Engineer: The target is an autophagy-related protein from Pentapetalae.

Target sequence: MSSFKNEFSYEERLEESRDIIAKYPDRVPVIAERYSKTDLPEMEKKKFLVPRDMSVGQFIHILSIRLHLTPGKALFVFVENTLPQTASLMDTVYESFKDEDGFLYMSYSSEKTFGYADIQIHGH

Starting antibody Fv: VH: QVQLVQSGAEVKKPGASVKVSCKASGYNFTDYSMNWVRQAPGQGLEWMGDIGLRSGRTQYDKKFQGRVTMTRDTSISTAYMELSRLRSDDTAVYYCARIVFGLSNKDKDTVWGQGTTVTVSS VL: DIQMTQSPSFLSASVGDRVTITCRASQGIWKYLAWYQQKPEKAPKRLIYAASNLESGVPSRFSGSGSGTEFTLTISSLQPEDFATYYCQQDFEPVLTFGQGTKLEIK

In silico complex, binder last:
Amino acid sequence: MSSFKNEFSYEERLEESRDIIAKYPDRVPVIAERYSKTDLPEMEKKKFLVPRDMSVGQFIHILSIRLHLTPGKALFVFVENTLPQTASLMDTVYESFKDEDGFLYMSYSSEKTFGYADIQIHGH
Amino acid sequence: QVQLVQSGAEVKKPGASVKVSCKASGYNFTDYSMNWVRQAPGQGLEWMGDIGLRSGRTQYDKKFQGRVTMTRDTSISTAYMELSRLRSDDTAVYYCARIVFGLSNKDKDTVWGQGTTVTVSS
Amino acid sequence: DIQMTQSPSFLSASVGDRVTITCRASQGIWKYLAWYQQKPEKAPKRLIYAASNLESGVPSRFSGSGSGTEFTLTISSLQPEDFATYYCQQDFEPVLTFGQGTKLEIK
Repeated sequence: MSSFKNEFSYEERLEESRDIIAKYPDRVPVIAERYSKTDLPEMEKKKFLVPRDMSVGQFIHILSIRLHLTPGKALFVFVENTLPQTASLMDTVYESFKDEDGFLYMSYSSEKTFGYADIQIHGH
Repeated sequence: QVQLVQSGAEVKKPGASVKVSCKASGYNFTDYSMNWVRQAPGQGLEWMGDIGLRSGRTQYDKKFQGRVTMTRDTSISTAYMELSRLRSDDTAVYYCARIVFGLSNKDKDTVWGQGTTVTVSS
Repeated sequence: DIQMTQSPSFLSASVGDRVTITCRASQGIWKYLAWYQQKPEKAPKRLIYAASNLESGVPSRFSGSGSGTEFTLTISSLQPEDFATYYCQQDFEPVLTFGQGTKLEIK
């Protein structure tokens, strides 16, 4: 369970996502959290208002800047146990994978396969 | 017609509070948020915060945290901004504004109230 | 918070001039920059949203450009009604911030 889901009740998160969409209809609310076993730093802010027409690749670039990553450092973003295609629009990913509370939850990691395996193990 | 009509000018002494109202018409009030922006004489625009009009959830600029309270009454389509412990540098015109981002639809364009002058003097 | 810095703060120009106003963000804001016009004793009016999109009813002599951290507002041939104060504003993050303003006056 994400730390954001631990900090706030379902009703609080649902109400917030609805307010965000009302104020920013061309954006989607995204929670991006560090995968616990990655060597990547934790971000100060994990809540993002992401343009619907932004690609996953563009969003990964924004995250790399926020994380102050050196050029060439790998950064992958997972939705559940899936790596979305970088050319996909964030709108498409949001509508496919949004939580019932109205947020899209993503995990970031420096490794492609490591996050997959660990997420599956914890889901049992 | 989409309109925001604000309450009238106020003169206050330092240490008092002021509550400015903003009545909306011509659109579905709870579908939007309401922003509050002030402008001191001869100065630029300063965002104070906003309120989600359905939920009542607020977000304030750090400068005003602890002194500002934003509320609404959905039954009369009215938003409120209250600023407490007033000082002379709070003298300004206070605007309410519906701001909708990234849209070209005219009904969802920005709408500003006419402004409310608040003068804080001893 | 994202700081917005406008340049110049004050500009004197004549009718017919081409005028350029610059806005710099303290961090990348992609395309989420708006330009506002404000005349004395009036509420601000949004002219441009998302860096380059003109609001309905805004004359085509106004244009906006830029992305990331550097943005410009251009008035291609200044008209008498264009003498006003201009503000940039970012909405990339939920805490909105305005530039300090550029006062455009008649020469």

Analyst: Every structure and binding outcome here comes from computation, not experiment.

Engineer: Number each chain sequentially, with H: and L: marking the binder's heavy and light chains and target residues unprefixed. Does H:S55L/L:Y32D favour or disfavour binding?

Analyst: It is predicted to disfavour binding. In the starting template, H:Ser55 hydrogen-bonds to Asp19, and L:Tyr32 lies against Arg27 and Pro51. The variant cannot be placed reliably, so its contacts are unknown.

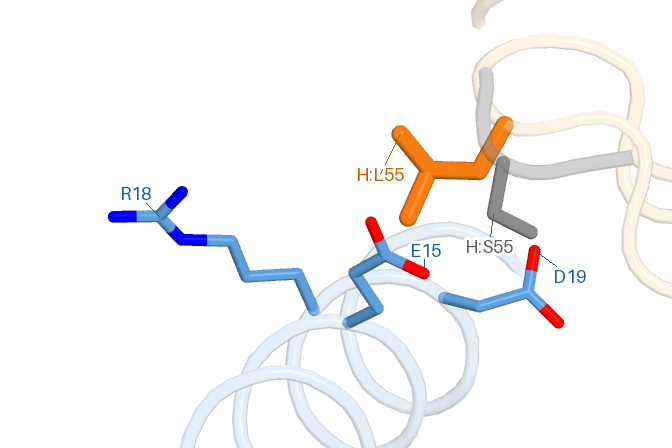
H:S55L near Glu15, Arg18 and Asp19, with the old side chain gray, the new one orange and target residues blue. Here and below, any dashes link polar atoms that lie close in one sampled model; some don't hold up in repeat predictions, and the text doesn't count them.

Engineer: What would you anticipate from H:L53G/L:E93D?

Analyst: A large predicted improvement, making this the template. H:Leu53 had no stable contact, whereas H:Gly53 and its neighbour H:Arg54 both gain backbone hydrogen bonds to Asp19. Glycine's flexibility may let the loop settle there. The shorter L:Asp93 keeps the salt bridge to Lys45 but loses Arg66. This pair alone cannot assign the credit.

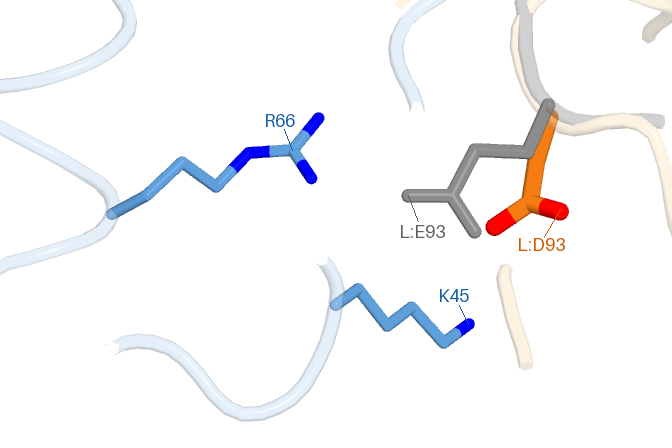
L:E93D beside Lys45 and Arg66.

Engineer: Does L:P94E bind less well than the template?

Analyst: No, about as well in the prediction, so the template stays. Glutamate keeps proline's contact with Leu49 and adds a salt bridge to Lys47, but nearby Glu16 may repel it enough to cancel the benefit.

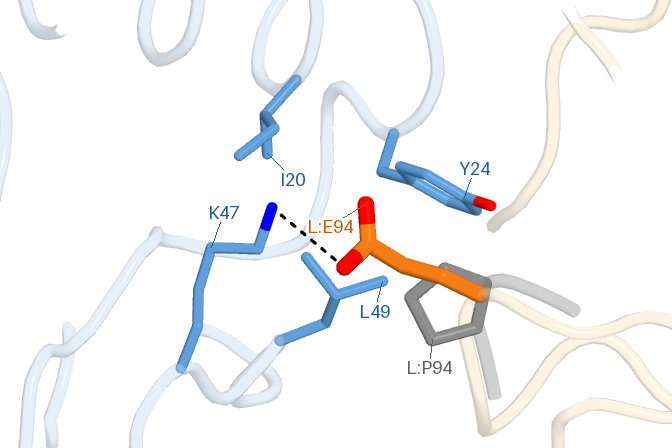
L:P94E among Ile20, Tyr24, Lys47 and Leu49.

Engineer: Comment on whether H:G52Q/L:D91R favours binding.

Analyst: It disfavours modelled binding. L:Arg91 keeps the backbone hydrogen bond to Arg27 but forfeits aspartate's salt bridge, while H:Gln52 only grazes Asp19 and Ala22. The binder shifts, losing hydrogen bonds from H:Asn35 to Lys23 and H:Gly53 to Asp19. Either charge reversal or added bulk could be responsible.

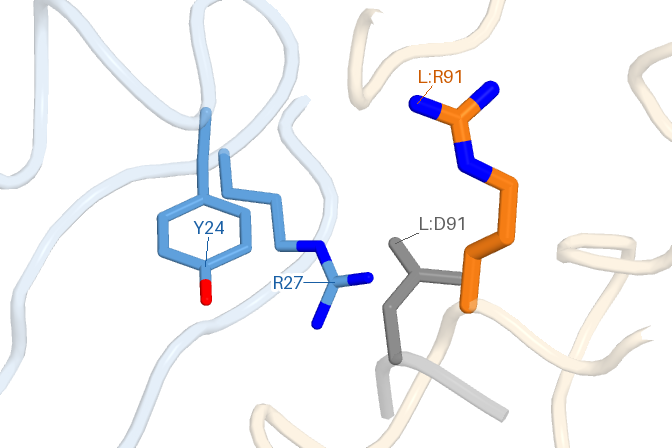
L:D91R beside Tyr24 and Arg27.

Engineer: What would you expect from H:R54N/L:D91V?

Analyst: A steep predicted decline. H:Arg54 lay along Glu15, Arg18 and Asp19, and L:Asp91 paired with the charge of Arg27, which valine cannot do. No dependable structure emerges to show which loss matters more.

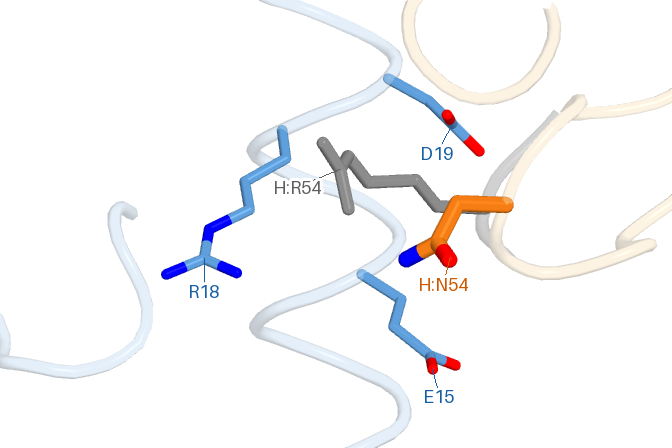
H:R54N near Glu15, Arg18 and Asp19, with the variant laid onto the template's pose.

Engineer: Is H:S55R/H:I99T a weaker binder than the template?

Analyst: Yes, it is predicted to be far weaker. H:Ser55 fitted against Glu15 and Glu16 while hydrogen-bonding to Asp19, and H:Ile99 only brushed Lys23. The variant's placement is uncertain, leaving the cause open.

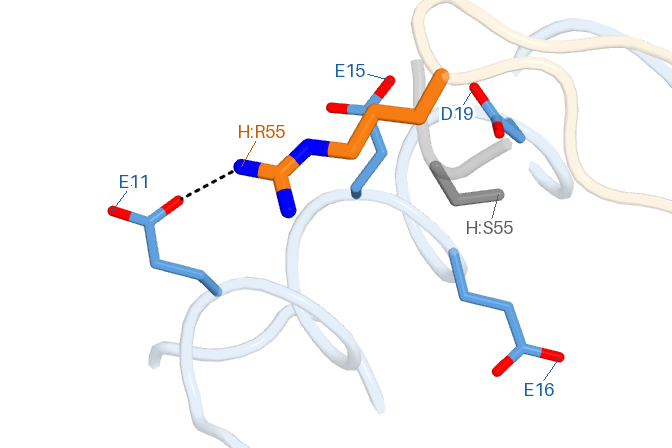
H:S55R among Glu11, Glu15, Glu16 and Asp19.

Engineer: Does H:G52L/L:Y32L help or hinder binding?

Analyst: It greatly hinders computed binding, and no trustworthy pose results. Leucine may crowd the spot where H:Gly52 skimmed Asp19, or substitute poorly for the flat L:Tyr32 ring against Arg27 and Pro51.

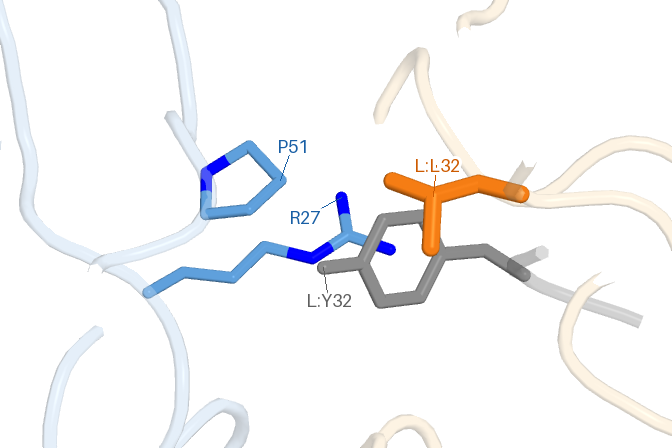
L:Y32L beside Arg27 and Pro51.

Engineer: What outcome would you anticipate for L:D93E?

Analyst: Essentially no predicted change, so the template keeps aspartate. The salt bridge simply moves from Lys45 to Arg66. Since this undoes half of H:L53G/L:E93D without cost, the glycine appears to account for that earlier gain.

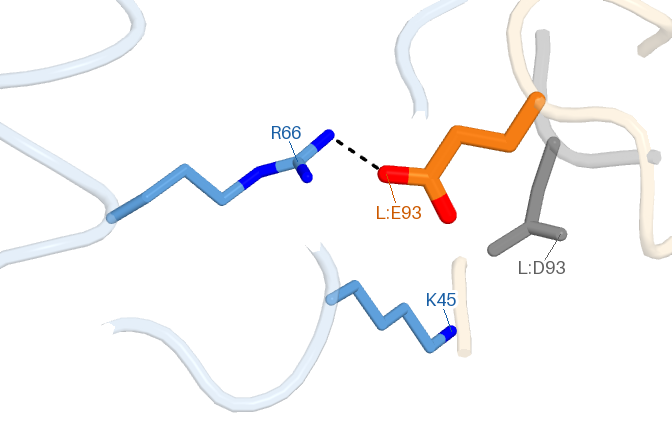
L:D93E with Lys45 and Arg66.

Engineer: Does H:R54L bind less well?

Analyst: No, it is modelled to bind about equally, and the template stands. Leucine still rests against Glu15 and Arg18 and keeps the backbone bond to Asp19. Relief from repulsion by Arg18 may offset losing the bond between H:Gly53 and Asp19.

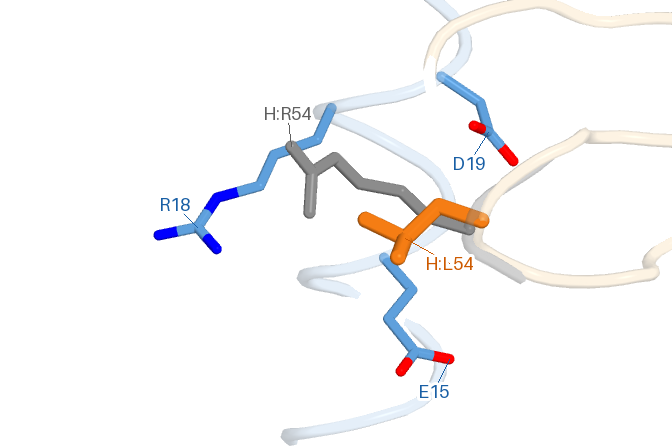
H:R54L beside Glu15, Arg18 and Asp19.

Engineer: Is H:R54K/H:S55R favourable or unfavourable?

Analyst: Strongly unfavourable, as computed. H:Lys54 loses arginine's packing and backbone bond, while H:Arg55 trades serine's bonds to Asp19 for a salt bridge with Glu15. H:Gly53 and H:Asn35 also lose hydrogen bonds. New salt bridges elsewhere, including H:Arg57 to Asp19, apparently cannot compensate.

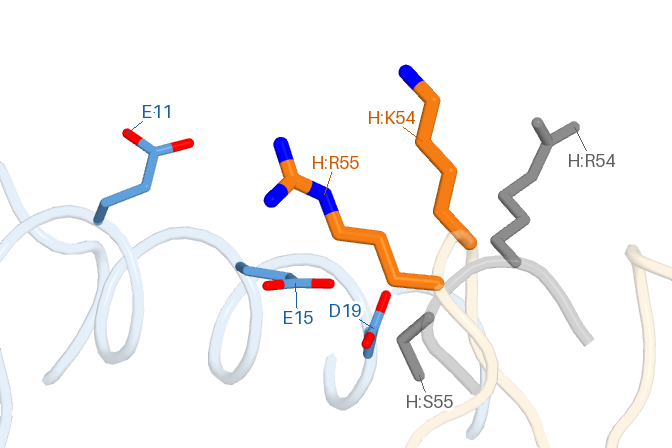
H:R54K/H:S55R near Glu11, Glu15 and Asp19, with the old binder laid onto the new pose.

Engineer: And what would H:D31F/H:Y32F do?

Analyst: Predicted binding falls sharply, with no reliable placement. H:Asp31 only grazed Ala22, and H:Tyr32 had no consistent target contact, so the contacts don't explain this result.

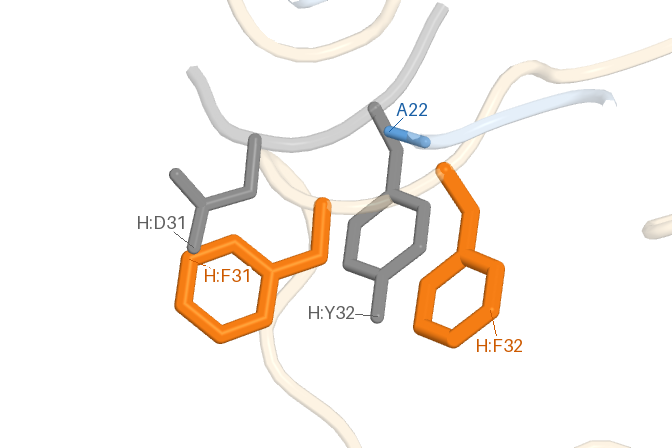
H:D31F/H:Y32F near Ala22.

Engineer: Does H:R54Y bind less well than the template?

Analyst: Yes, less well in the prediction. Tyrosine keeps the Glu15 contact and backbone bond to Asp19 but stops packing against Arg18 and Asp19, suggesting that its ring fits poorly. H:Gly53 loses its hydrogen bond too, although that was tolerated with H:R54L.

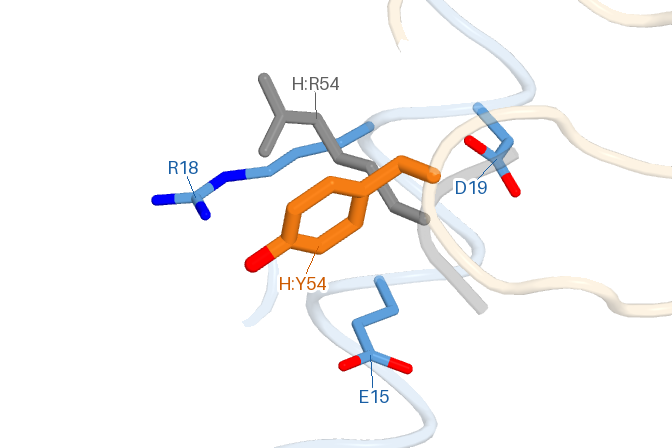
H:R54Y beside Glu15, Arg18 and Asp19.

Engineer: Does H:L103W favour or disfavour binding?

Analyst: Neither, as modelled, so it is not carried forward. Leucine brushed Asp26, and tryptophan merely brushes Pro25. L:Tyr32 gains packing and a hydrogen bond with Asp26, without evident benefit.

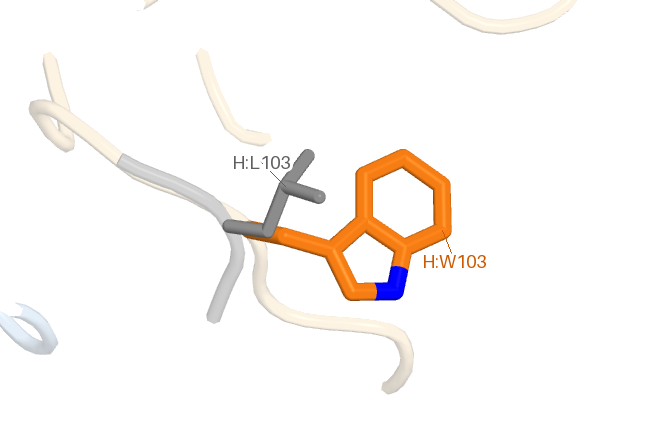
H:L103W, with no target residue close enough to draw.

Engineer: What would you anticipate from L:D93E/L:P94E?

Analyst: A predicted improvement, and it becomes the template. L:Glu93 pairs with Arg66 instead of Lys45. L:Glu94 retains the Leu49 contact and bridges to Lys47, despite nearby Glu16. Each mutation was neutral alone, so the gain seems to need both, though their contacts match those of the single variants and don't reveal why.

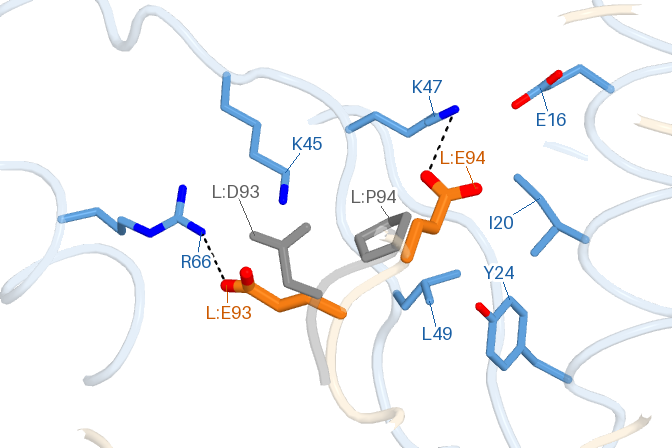
L:D93E/L:P94E with Glu16, Lys45, Lys47, Leu49 and Arg66.

Engineer: Does H:S55K bind less well than this template?

Analyst: No, it is predicted to bind better and becomes the template. Lysine stays against Glu15 but gives up serine's bonds to Asp19. Elsewhere, H:Arg54 leaves Arg18 and gains a salt bridge to Glu15, H:Ser33 replaces H:Asn35 in bonding to Lys23, and L:Trp30 hydrogen-bonds to Asp53. These adjustments may matter more than positive charge itself, since both variants containing H:S55R fared badly, albeit with second mutations.

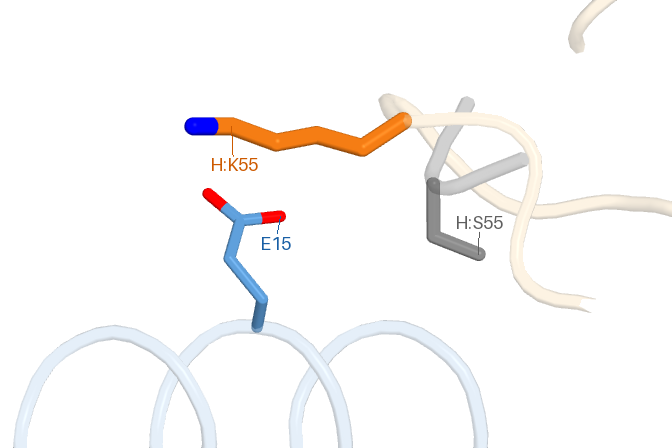
H:S55K beside Glu15, with the old binder laid onto the new pose.

Engineer: Comment on whether H:F101L/L:Y32Q favours binding.

Analyst: It heavily disfavours predicted binding. H:Leu101 still meets Tyr24 but loses phenylalanine's contact with Lys23. L:Gln32 keeps Pro51 but loses Arg27 and Asp26, including the hydrogen bond. Broad rings probably cover this surface better, though the two effects cannot be separated.

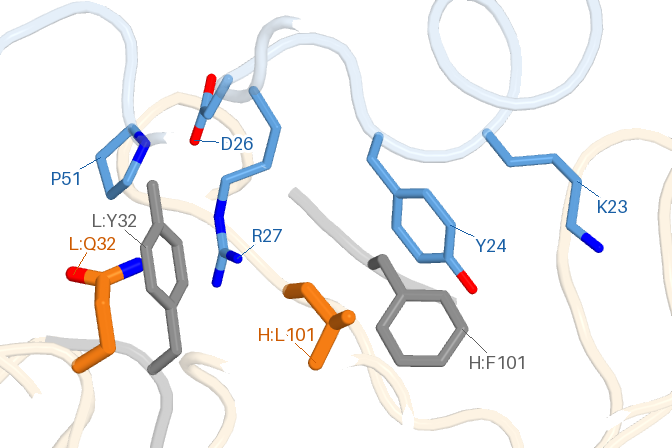
H:F101L/L:Y32Q among Lys23, Tyr24, Asp26, Arg27 and Pro51.

Engineer: What would you expect from L:W30Y/L:Y32I?

Analyst: A large decline in computed binding. L:Trp30 spanned Pro51, Asp53, Met54 and Gln58, whereas tyrosine reaches only Met54. L:Ile32 retains only Pro51, and H:Ser33 loses its bond to Lys23. The reduced coverage apparently outweighs new contacts from L:Gly28 to Arg66 and L:Phe92 to Ile62.

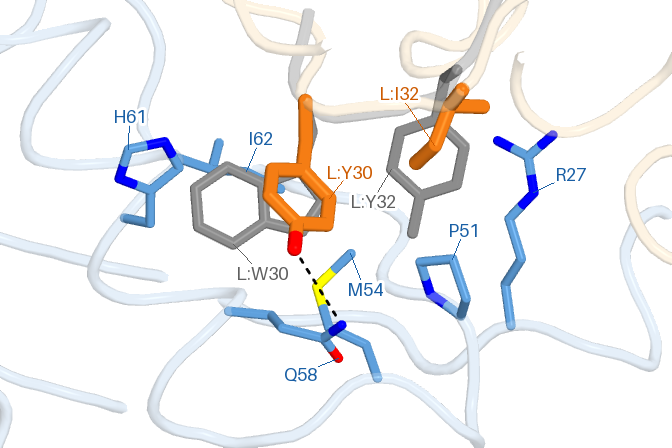
L:W30Y/L:Y32I near Arg27, Pro51, Met54 and Gln58, with the old binder laid onto the new pose.

Engineer: Which design is best overall?

Analyst: The one carrying H:L53G/H:S55K/L:P94E, with L:Glu93 back as it began. Its interface is confidently modelled, and its predicted binding is far better than the start's.

Final sequence: VH: QVQLVQSGAEVKKPGASVKVSCKASGYNFTDYSMNWVRQAPGQGLEWMGDIGGRKGRTQYDKKFQGRVTMTRDTSISTAYMELSRLRSDDTAVYYCARIVFGLSNKDKDTVWGQGTTVTVSS VL: DIQMTQSPSFLSASVGDRVTITCRASQGIWKYLAWYQQKPEKAPKRLIYAASNLESGVPSRFSGSGSGTEFTLTISSLQPEDFATYYCQQDFEEVLTFGQGTKLEIK

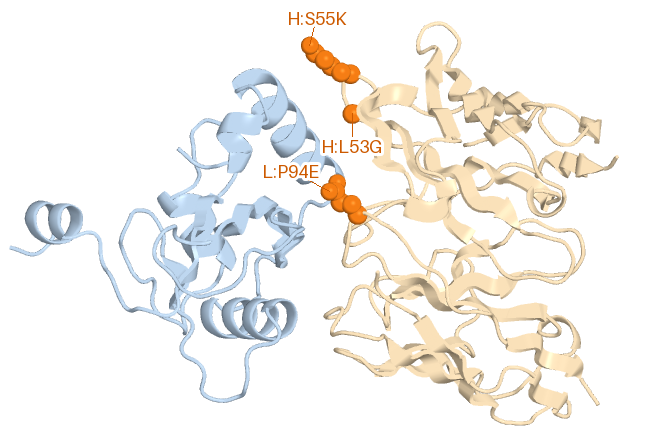
The whole final complex, with the target pale blue, the binder pale orange and side chains that differ from the start as orange spheres.

Engineer: What does this target want from a binder?

Analyst: The predictions favour broad aromatic side chains: L:Trp30 over Pro51 and Met54, L:Tyr32 across Asp26, Arg27 and Pro51, L:Phe92 against Pro51, and H:Phe101 against Lys23 and Tyr24. They also favour acids facing the target's basic residues, with H:Asp50 at Lys23, L:Asp91 at Arg27, and L:Glu93 and L:Glu94 together reaching Arg66 and Lys47.

Along the helix bearing Glu15, Glu16 and Asp19, they prefer a loop with flexible H:Gly53 and the long, basic H:Arg54, H:Lys55 and H:Arg57, although H:R54L was tolerated.

They argue against H:R54Y. On the less direct evidence of paired mutations, they also discourage shrinking the contacting rings, replacing L:Asp91, enlarging H:Gly52, or introducing H:S55R or H:D31F/H:Y32F. An extra salt bridge alone does not ensure better predicted binding, so weigh it against nearby like charges and the contacts it displaces.